Editing a nanobody against a bacterial S1 peptidase

The surface this nanobody covered on its target, Peptidase S1 from Gammaproteobacteria, was made mostly of loops, with a little strand between them, and it mixed aromatic rings, acidic side chains and exposed backbone. All structures and binding effects here were computed, with a model judging each interface, and none was measured.

The target sequence: MSLETRTFTLAALVSSGLLLGTGGAALAAKGGDASQQPNWMGTPLYETVELTSGFDDDPYTVDLDAGGDGSVDESLAPGCAGNINLEKPDVDLNYESGDYPLFITVNSSADTTLVVYGPEGRWYCNDDFGSSDPMVVFHNPQSGNYNIWVGVYEGSSNPDATLTFTEINPM

The starting nanobody: EVQLVESGGGLVQAGGSLRLSCVASGITISEKYMAWYRQPPGNERDWVATIFRDNTEYADSVKGRFTVSRDNAKNTLYLQMNSLEPEDTATYYCWDDENRIWGQGTLVTVSS

This is the structural model for those sequences.
């Protein structure tokens, strides 16, 4: 198979149904028409994080200002809501998976939302695990590129927020 | 010391049911993120089901057939497995995320 032609990319492609795409970025396997979706191919606003499962600096945090001028809703995926930057992610994560789940959470005094585009080309939004702070859990995470947005439920403010990557139950 | 001990595995015919138990000691499991994983022979370990507080989640392959629950008084996590299929054959492990502890595993074999 032509996996070797994809090595020019971020090698983060873990997607069923890989097709005739040529050696584009690792994001080519995510596919799909992004014209009405947040632009996951945009250069992240704050950071590209590199983590390998079992990382010593757990939790890994990124301080940012939440929000943006665009909006999402549940047409994207269950739980999706709020205002984000539709042109670029806030943070990208290049993750090499292992035996642990991956938790992505946001802490803020404001009412924030979380939107994640996984390496397999699926959208994930707030899991309501009995907390007002949003969280997305990957129980069996794939290695690859994750695109993350931290939004706000309403208004045009850009409140301070902390995005956290962890493999330890954040409780 | 934290220990997780699975039990309840065995040989069962396709279509049958089993209930797995995971007894925890050294940690109280109420409210905690606890999960079941399984490792089919010769394959990687796969996630099966999670319970966290009162919320449960399931892998697509087991949704509607398996139920995770816990009994806080017995400090025990359960996996009720119904409508078993040969593809469910695996060693099943209980997972305590907080302490990063796996149990020893219990083997489930589903014969056709």
């Amino acid at each position: 198979m032509s996996l070797e032609t994809r090595t020019f990319t971020l090698a983060a492609l873990v997607s069923s149904g890989l097709l005739l795409g040529t050696g584009g970025a690792a994001l080519a396997a995510k596919g799909g028409d992004a014209s009405q979706q947040p632009n996951w191919m945009g250069t992240p606003l704050y950071e590209t994080v590199e983590l390998t499962s079992g990382f010593d600096d757990d939790p890994y945090t990124v301080d940012l200002d939440a929000g943006g001028d665009g909006s999402v809703d549940e047409s994207l995926a269950p739980g999706c809501a709020g205002n984000i930057n539709l042109e670029k992610p806030d943070v990208d994560l290049n993750y090499e998976s292992g035996d642990y789940p991956l938790f992505i959470t946001v802490n803020s005094s404001a009412d924030t939302t979380l939107v994640v585009y996984g390496p397999e080309g699926r959208w994930y939004c707030n899991d309501d695990f009995g907390s007002s702070d949003p969280m997305v859990v990957f129980h069996n995470p794939q290695s690859g590129n994750y695109n993350i947005w931290v939004g706000v439920y309403e208004g045009s403010s850009n409140p301070d927020a902390t995005l956290t990557f962890t493999e330890i139950n954040p409780m | 010391e934290v220990q997780l001990v699975e039990s309840g595995g065995g040989l069962v015919q396709a279509g049958g049911s089993l209930r797995l138990s995971c007894v925890a000691s050294g940690i109280t499991i109420s409210e905690k993120y606890m999960a079941w994983y399984r490792q089919p022979p010769g394959n990687e370990r796969d996630w099966v089901a999670t319970i966290f507080r009162d919320n449960t989640e399931y892998a697509d392959s087991v949704k509607g057939r398996f139920t995770v629950s816990r009994d806080n008084a017995k400090n025990t996590l359960y996996l009720q497995m119904n409508s078993l299929e040969p593809e469910d054959t695996a060693t099943y492990y209980c997972w305590d995320d907080e302490n990063r502890i796996w149990g020893q595993g219990t083997l489930v074999t589903v014969s056709s």

Numbering runs sequentially along each chain, without an antibody scheme. Each mutant was made from the best design so far, the incumbent, and compared with it.

The first mutant, Y33->W in CDR1, was predicted to improve binding. The tyrosine had rested against the target's F103, H139 and N169 and hydrogen-bonded to H139. Tryptophan gave up that bond but kept those neighbours and also reached F129 and V137. The pose shifted, costing hydrogen bonds from the binder's W47 to the target's N140 and from the binder's R53 to the target's G130. Broader cover of a largely hydrophobic patch apparently outweighed those losses, and this mutant became the incumbent.

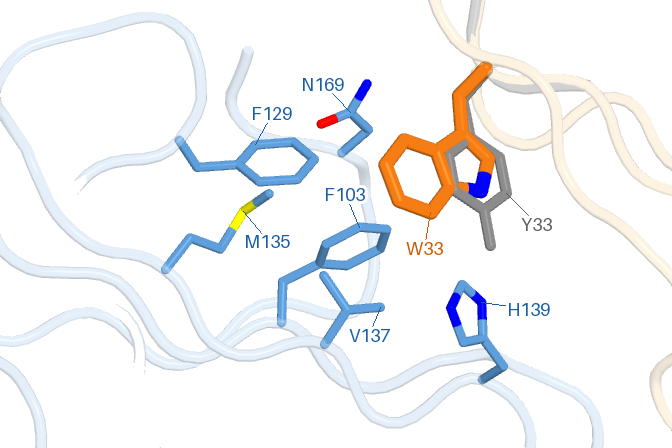
Y33->W is shown near the target's F103, F129, V137 and H139, with the old binder laid onto the new pose, the old side chain gray, the new one orange and target residues blue. Here and below, any dashes link polar atoms that lie close in one sampled model; a bond that most other predictions lack is treated as absent in the text.

T50->I + F52->I, both in CDR2, made the nanobody far less likely to bind, by the model. In the incumbent, T50 hydrogen-bonded to the target's H139 and F52 lay against its M171. The isoleucines removed a hydroxyl and a flat ring together, and the mutant could not be placed reliably, so neither edit could be singled out.

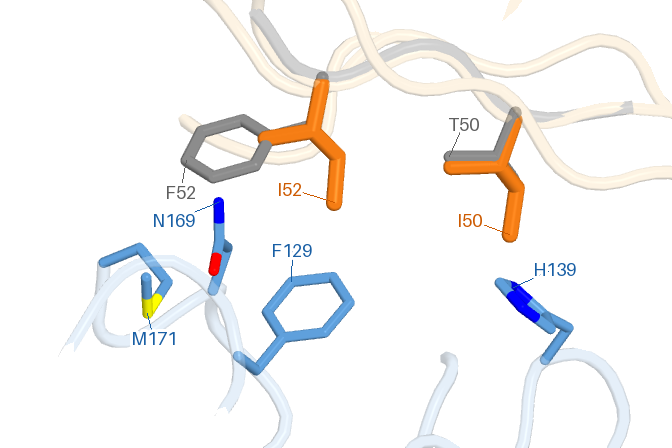
T50->I + F52->I is overlaid on the earlier pose, beside the target's F129, H139, N169 and M171.

In CDR3, R100->V was predicted to impair binding severely. The arginine had formed a salt bridge with the target's D58, lain along its Y100, E167 and I168, and hydrogen-bonded to the E167 backbone. Valine has neither the reach nor the charge for this, which probably explains why no dependable pose emerged.

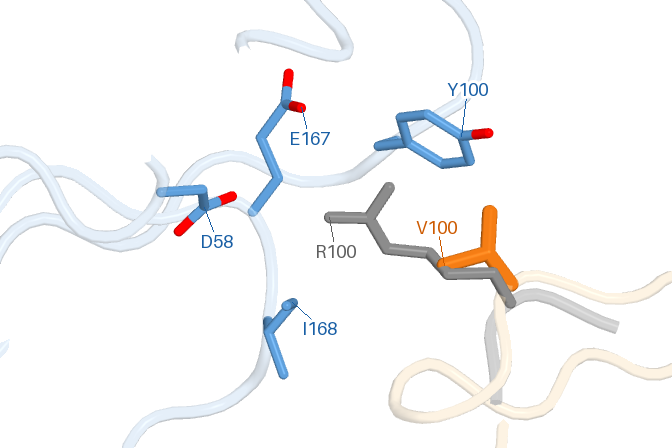
R100->V is overlaid on the earlier pose, near the target's D58, Y100, E167 and I168.

With D97->E + R100->E, the model again rated binding far less likely. The first edit lengthened a CDR3 side chain that had hydrogen-bonded to the backbone of the target's N169, and the second reversed the charge that had paired with its D58. The pose became uncertain, plausibly because these carboxylates faced an already acidic surface.

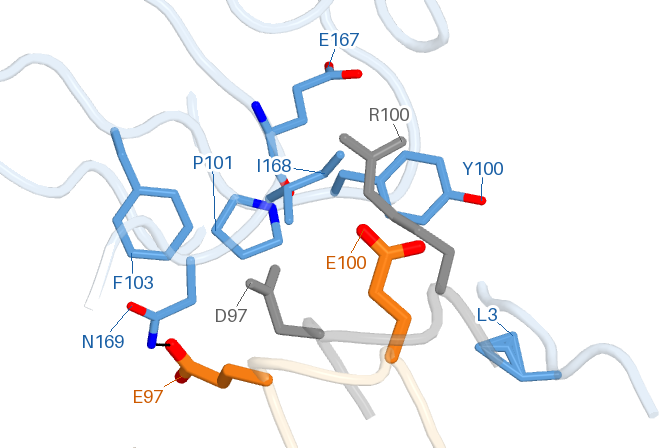
D97->E + R100->E appears with the target's Y100, F103, E167, I168 and N169.

T50->Q, on its own, was predicted to impair binding greatly. Glutamine can form hydrogen bonds, as the threonine had with the target's H139, yet the model found no convincing arrangement. The longer side chain may not have fitted the space.

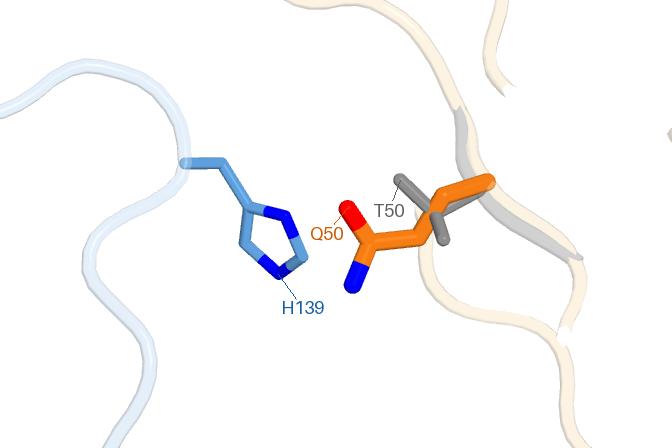
T50->Q is overlaid on the earlier pose, next to the target's H139.

The CDR2 mutant E57->R was also much less likely to bind, by the model. Glutamate had been another hydrogen-bond partner of the target's H139. Arginine's length or positive charge may have suited that spot poorly, but without a trustworthy pose the cause remained open.

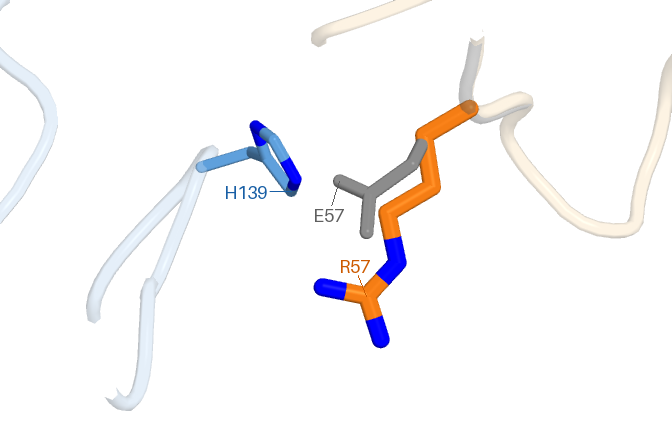
E57->R is overlaid on the earlier pose, beside the target's H139.

R100->E alone brought a large predicted impairment of binding and left the pose unresolved. It put a negative charge where arginine had met the target's D58 and E167. Together with the valine result, this suggested that the pocket favored a long, positive side chain. It also showed that the earlier double mutant said little about D97->E.

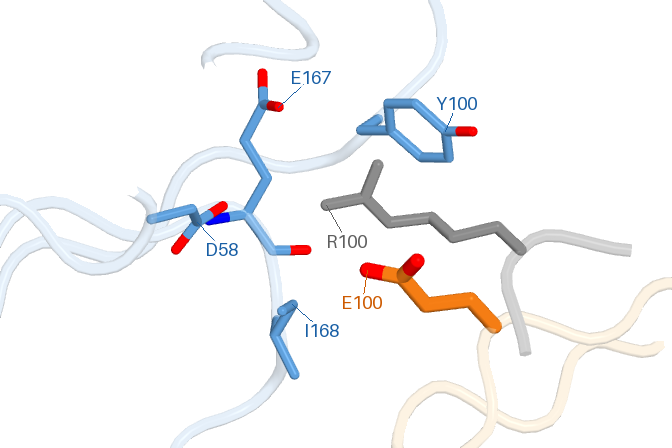
R100->E is shown among the target's D58, Y100, E167 and I168.

D97->N made the nanobody far more likely to bind, by the model. Asparagine kept aspartate's hydrogen bond to the backbone of the target's N169, added one to the E167 backbone, and settled against F103 and I168. As the pose shifted, the binder's F52 met the target's N169, and the binder's R53 bonded to the backbone of the target's M171. An amide is about the size of a carboxylate, but it is neutral and can donate hydrogen bonds, which likely suited this acidic neighbourhood. The edit joined W33 in the incumbent.

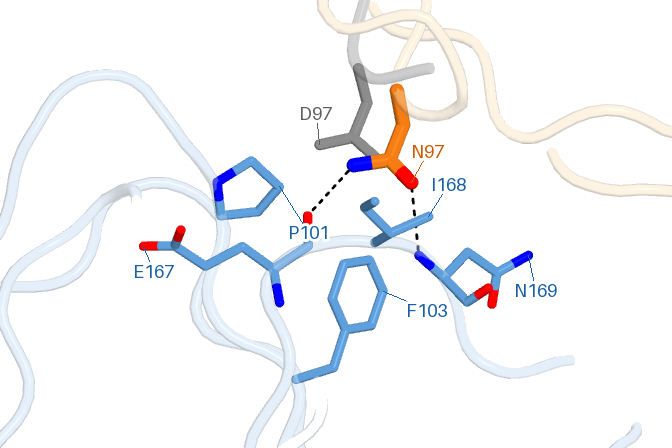
D97->N is shown with the target's F103, E167, I168 and N169.

Next, T50->N was predicted to impair binding. In the new incumbent the threonine only grazed the target's H139, and asparagine did the same, so the contacts did not explain the decline. As with glutamine, a larger side chain may have been awkward here.

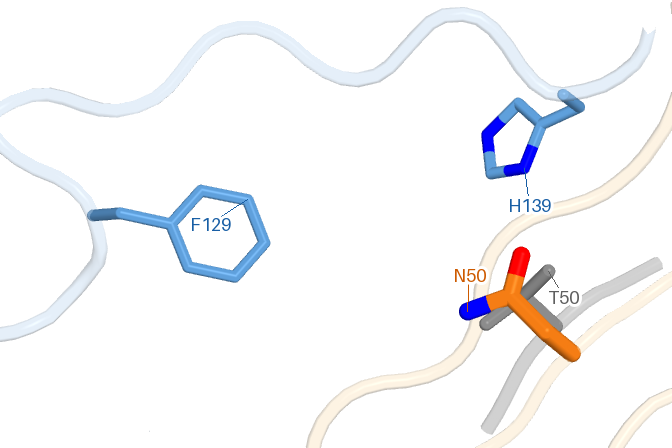
T50->N appears near the target's F129 and H139.

By the model, the CDR3 pair W95->R + R100->L left binding far less likely. W95 had lain against the target's Y100 and P101, while the binder's R100 had salt bridges to the target's D58 and E167. The mutant had no reliable pose, so an arginine at 95 evidently did not rescue the loss of the one at 100. The separate cost of removing the tryptophan was unknown.

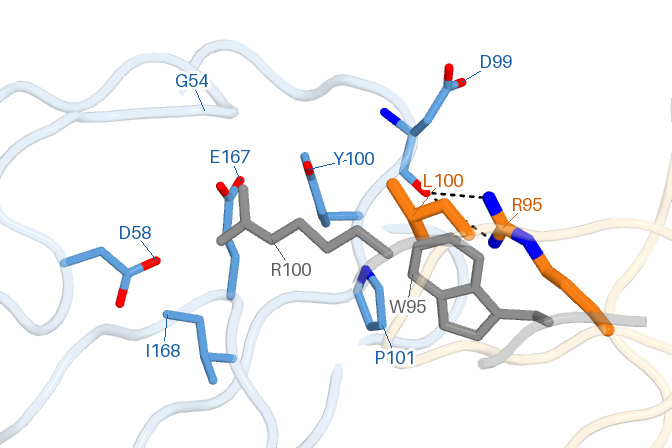
W95->R + R100->L is shown with the target's D58, Y100, P101 and E167.

For W33->Y + R53->N, the prediction was a steep impairment of binding. Tyrosine regained its hydrogen bond to the target's H139 but no longer covered F129 and V137. In CDR2, N53 made no lasting contact, whereas arginine had bonded to the backbone of the target's M171. The result agreed with the first mutant, although either edit could have contributed.

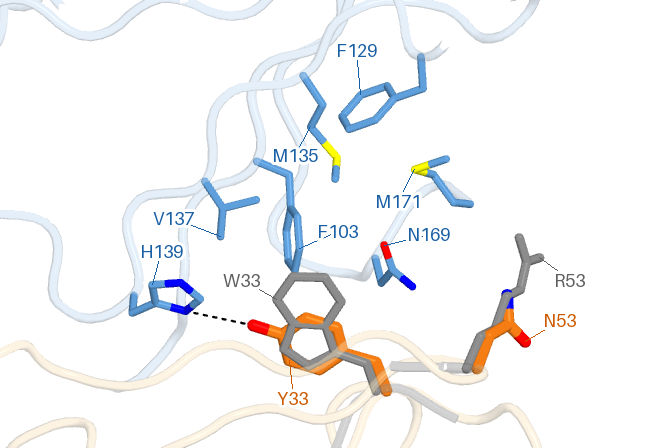
W33->Y + R53->N appears with the target's F103, F129, V137, H139 and M171.

N55->F + E57->L, both in CDR2, was predicted to improve binding. Both old side chains had touched the target's F129, with N55 hydrogen-bonding to its backbone and E57 to H139. In a shifted pose, phenylalanine and leucine stayed against F129 without those bonds. Nonpolar company for an aromatic ring may have been worth more than the polar links, though the credit could not be divided. Both edits entered the incumbent.

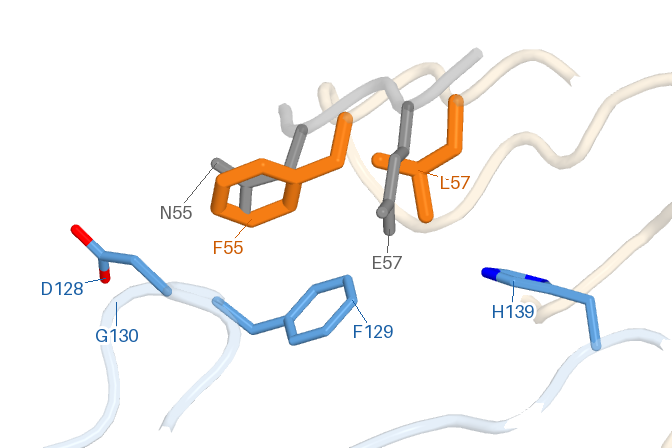
N55->F + E57->L is shown beside the target's D128, F129, G130 and H139.

The mutant F52->M + R100->L was far less likely to bind, by the model, and its position on the target was uncertain. F52 had spanned the target's F129, N169 and M171, and the binder's R100 had paired with the target's D58. Leucine cannot make that salt bridge, which may have been enough to explain the drop, so methionine at 52 had no separate test.

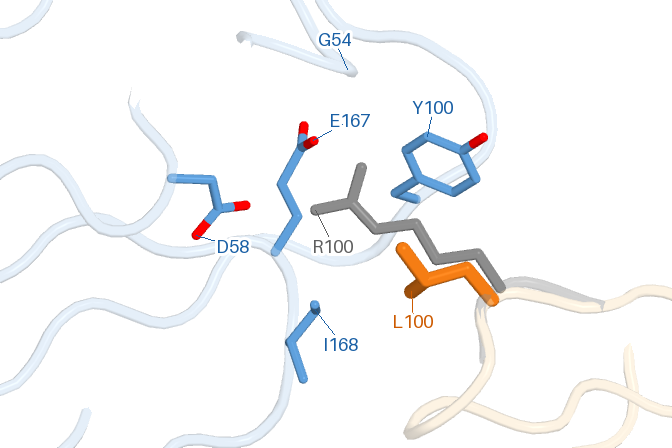
R100->L is overlaid on the earlier pose, near the target's D58, Y100, E167 and I168.

W33->F + N97->D was predicted to impair binding heavily. The smaller ring kept the target's F103, H139 and N169 but lost F129 and V137, and aspartate lost I168 and the bond to the E167 backbone. The pose moved, bringing the binder's F55 against the target's G130 and parting the binder's W102 from the target's D99. Each edit undid contacts gained earlier, so both probably played a part.

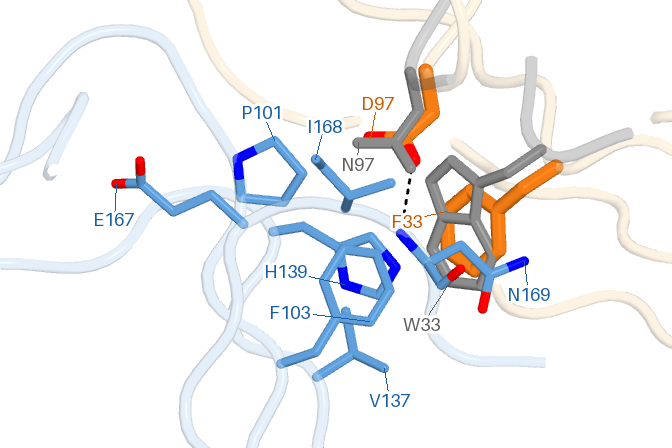
W33->F + N97->D appears with the target's F103, V137, H139, E167 and N169.

R53->K + L57->M left the nanobody about as likely to bind as before, by the model. Lysine did not keep arginine's bond to the backbone of the target's M171, while methionine held F129 and also reached H139. Elsewhere, the binder's T50 came against H139, and its W47 lost a backbone bond to the target's N140. Either these changes were minor or they cancelled out, and the incumbent stayed.

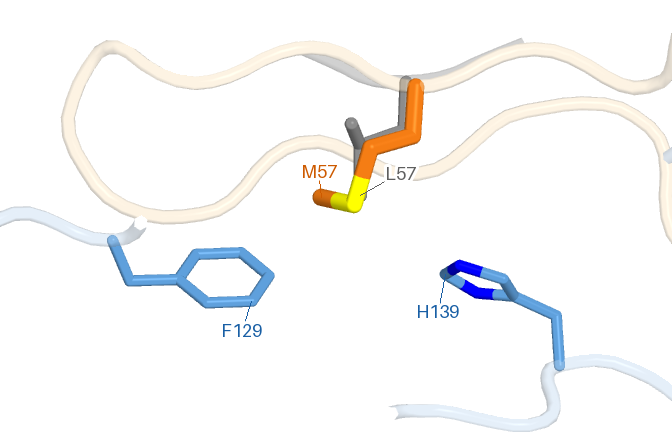
L57->M is shown next to the target's F129 and H139.

With W33->Q + L57->F, binding was predicted to be greatly impaired, and no credible pose was found. Glutamine replaced the broad ring that had stretched from the target's F103 to its F129, and phenylalanine added bulk where leucine had met F129. Losing the tryptophan was a plausible cause, but crowding at 57 could not be excluded.

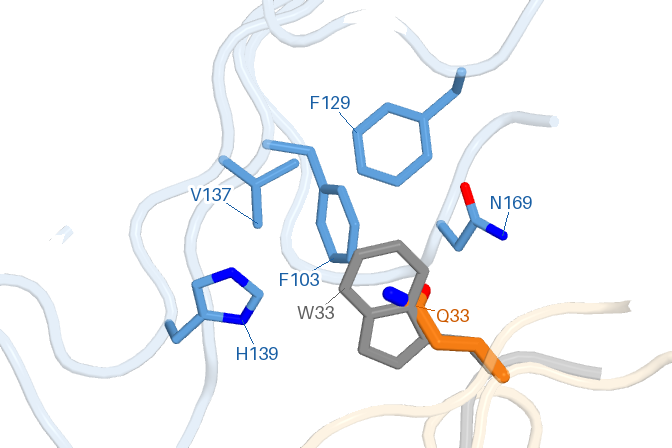
W33->Q is overlaid on the earlier pose, among the target's F103, F129, V137, H139 and N169.

The model judged F52->T + N97->I far less likely to bind and could not settle on a placement. Threonine is too small to cover the target's F129, N169 and M171 as the ring had, and isoleucine lacks the amide that had bonded to the E167 and N169 backbone. Either loss might have been responsible.

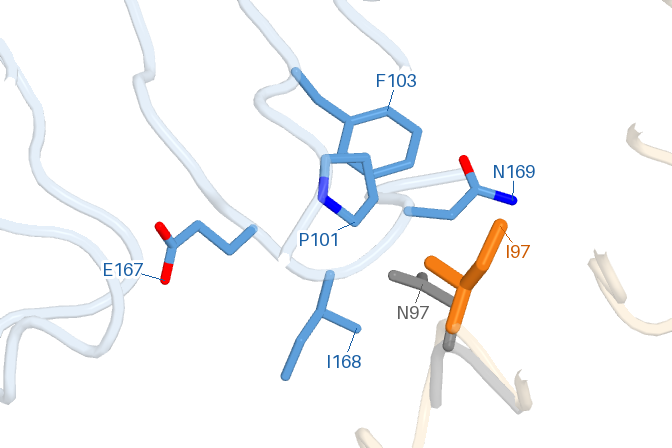
N97->I is overlaid on the earlier pose, near the target's F103, E167, I168 and N169.

F55->Y made essentially no difference to predicted binding. Tyrosine stayed against the target's F129 and added hydrogen bonds to the backbone of F129 and G130. Such bonds may only have replaced ones that water would otherwise make, and the incumbent kept its phenylalanine.

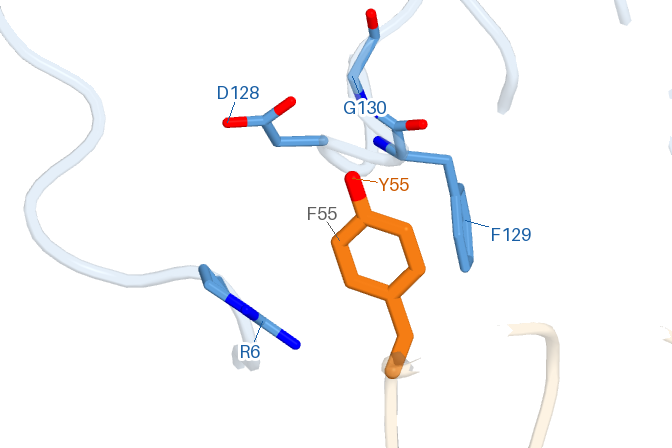
F55->Y is shown near the target's D128, F129 and G130, with the old binder laid onto the new pose.

The best design overall carried Y33->W + N55->F + E57->L + D97->N. By the model, it was far more likely to bind than the starting nanobody, and its interface was predicted with confidence.

Its sequence: EVQLVESGGGLVQAGGSLRLSCVASGITISEKWMAWYRQPPGNERDWVATIFRDFTLYADSVKGRFTVSRDNAKNTLYLQMNSLEPEDTATYYCWDNENRIWGQGTLVTVSS

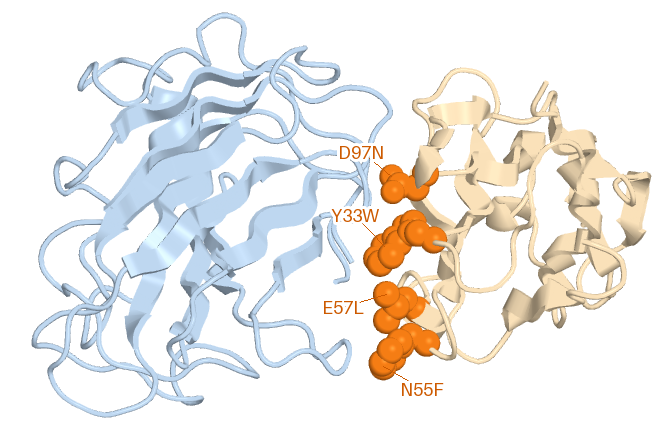
The whole final complex is shown with the target pale blue, the binder pale orange and the side chains that differ from the start as orange spheres.

On this target, the predictions favored broad nonpolar cover of the aromatic patch and well-matched polar groups along the acidic edge. Binder position 33 did best as tryptophan, spanning the target's F103, F129, V137, H139 and N169. Position 97 favored asparagine, a neutral partner for the backbone of the target's E167 and N169, and position 100 favored arginine, paired with the target's D58. Around the target's F129, the model accepted phenylalanine or tyrosine at binder position 55, alongside leucine or methionine at 57.

The binder's F52 and W95 supplied further aromatic contact, though neither was edited alone, and its framework residues Y37, R45 and W47 held the target's H139 and N140. The predictions argued against smaller side chains at binder position 33, larger ones than threonine at 50, arginine at 57, a negative charge at 97, and giving up the arginine at 100. They also gave no reason to prize a hydrogen bond for its own sake, since bonds were lost in mutants that fared better and gained in one that fared the same.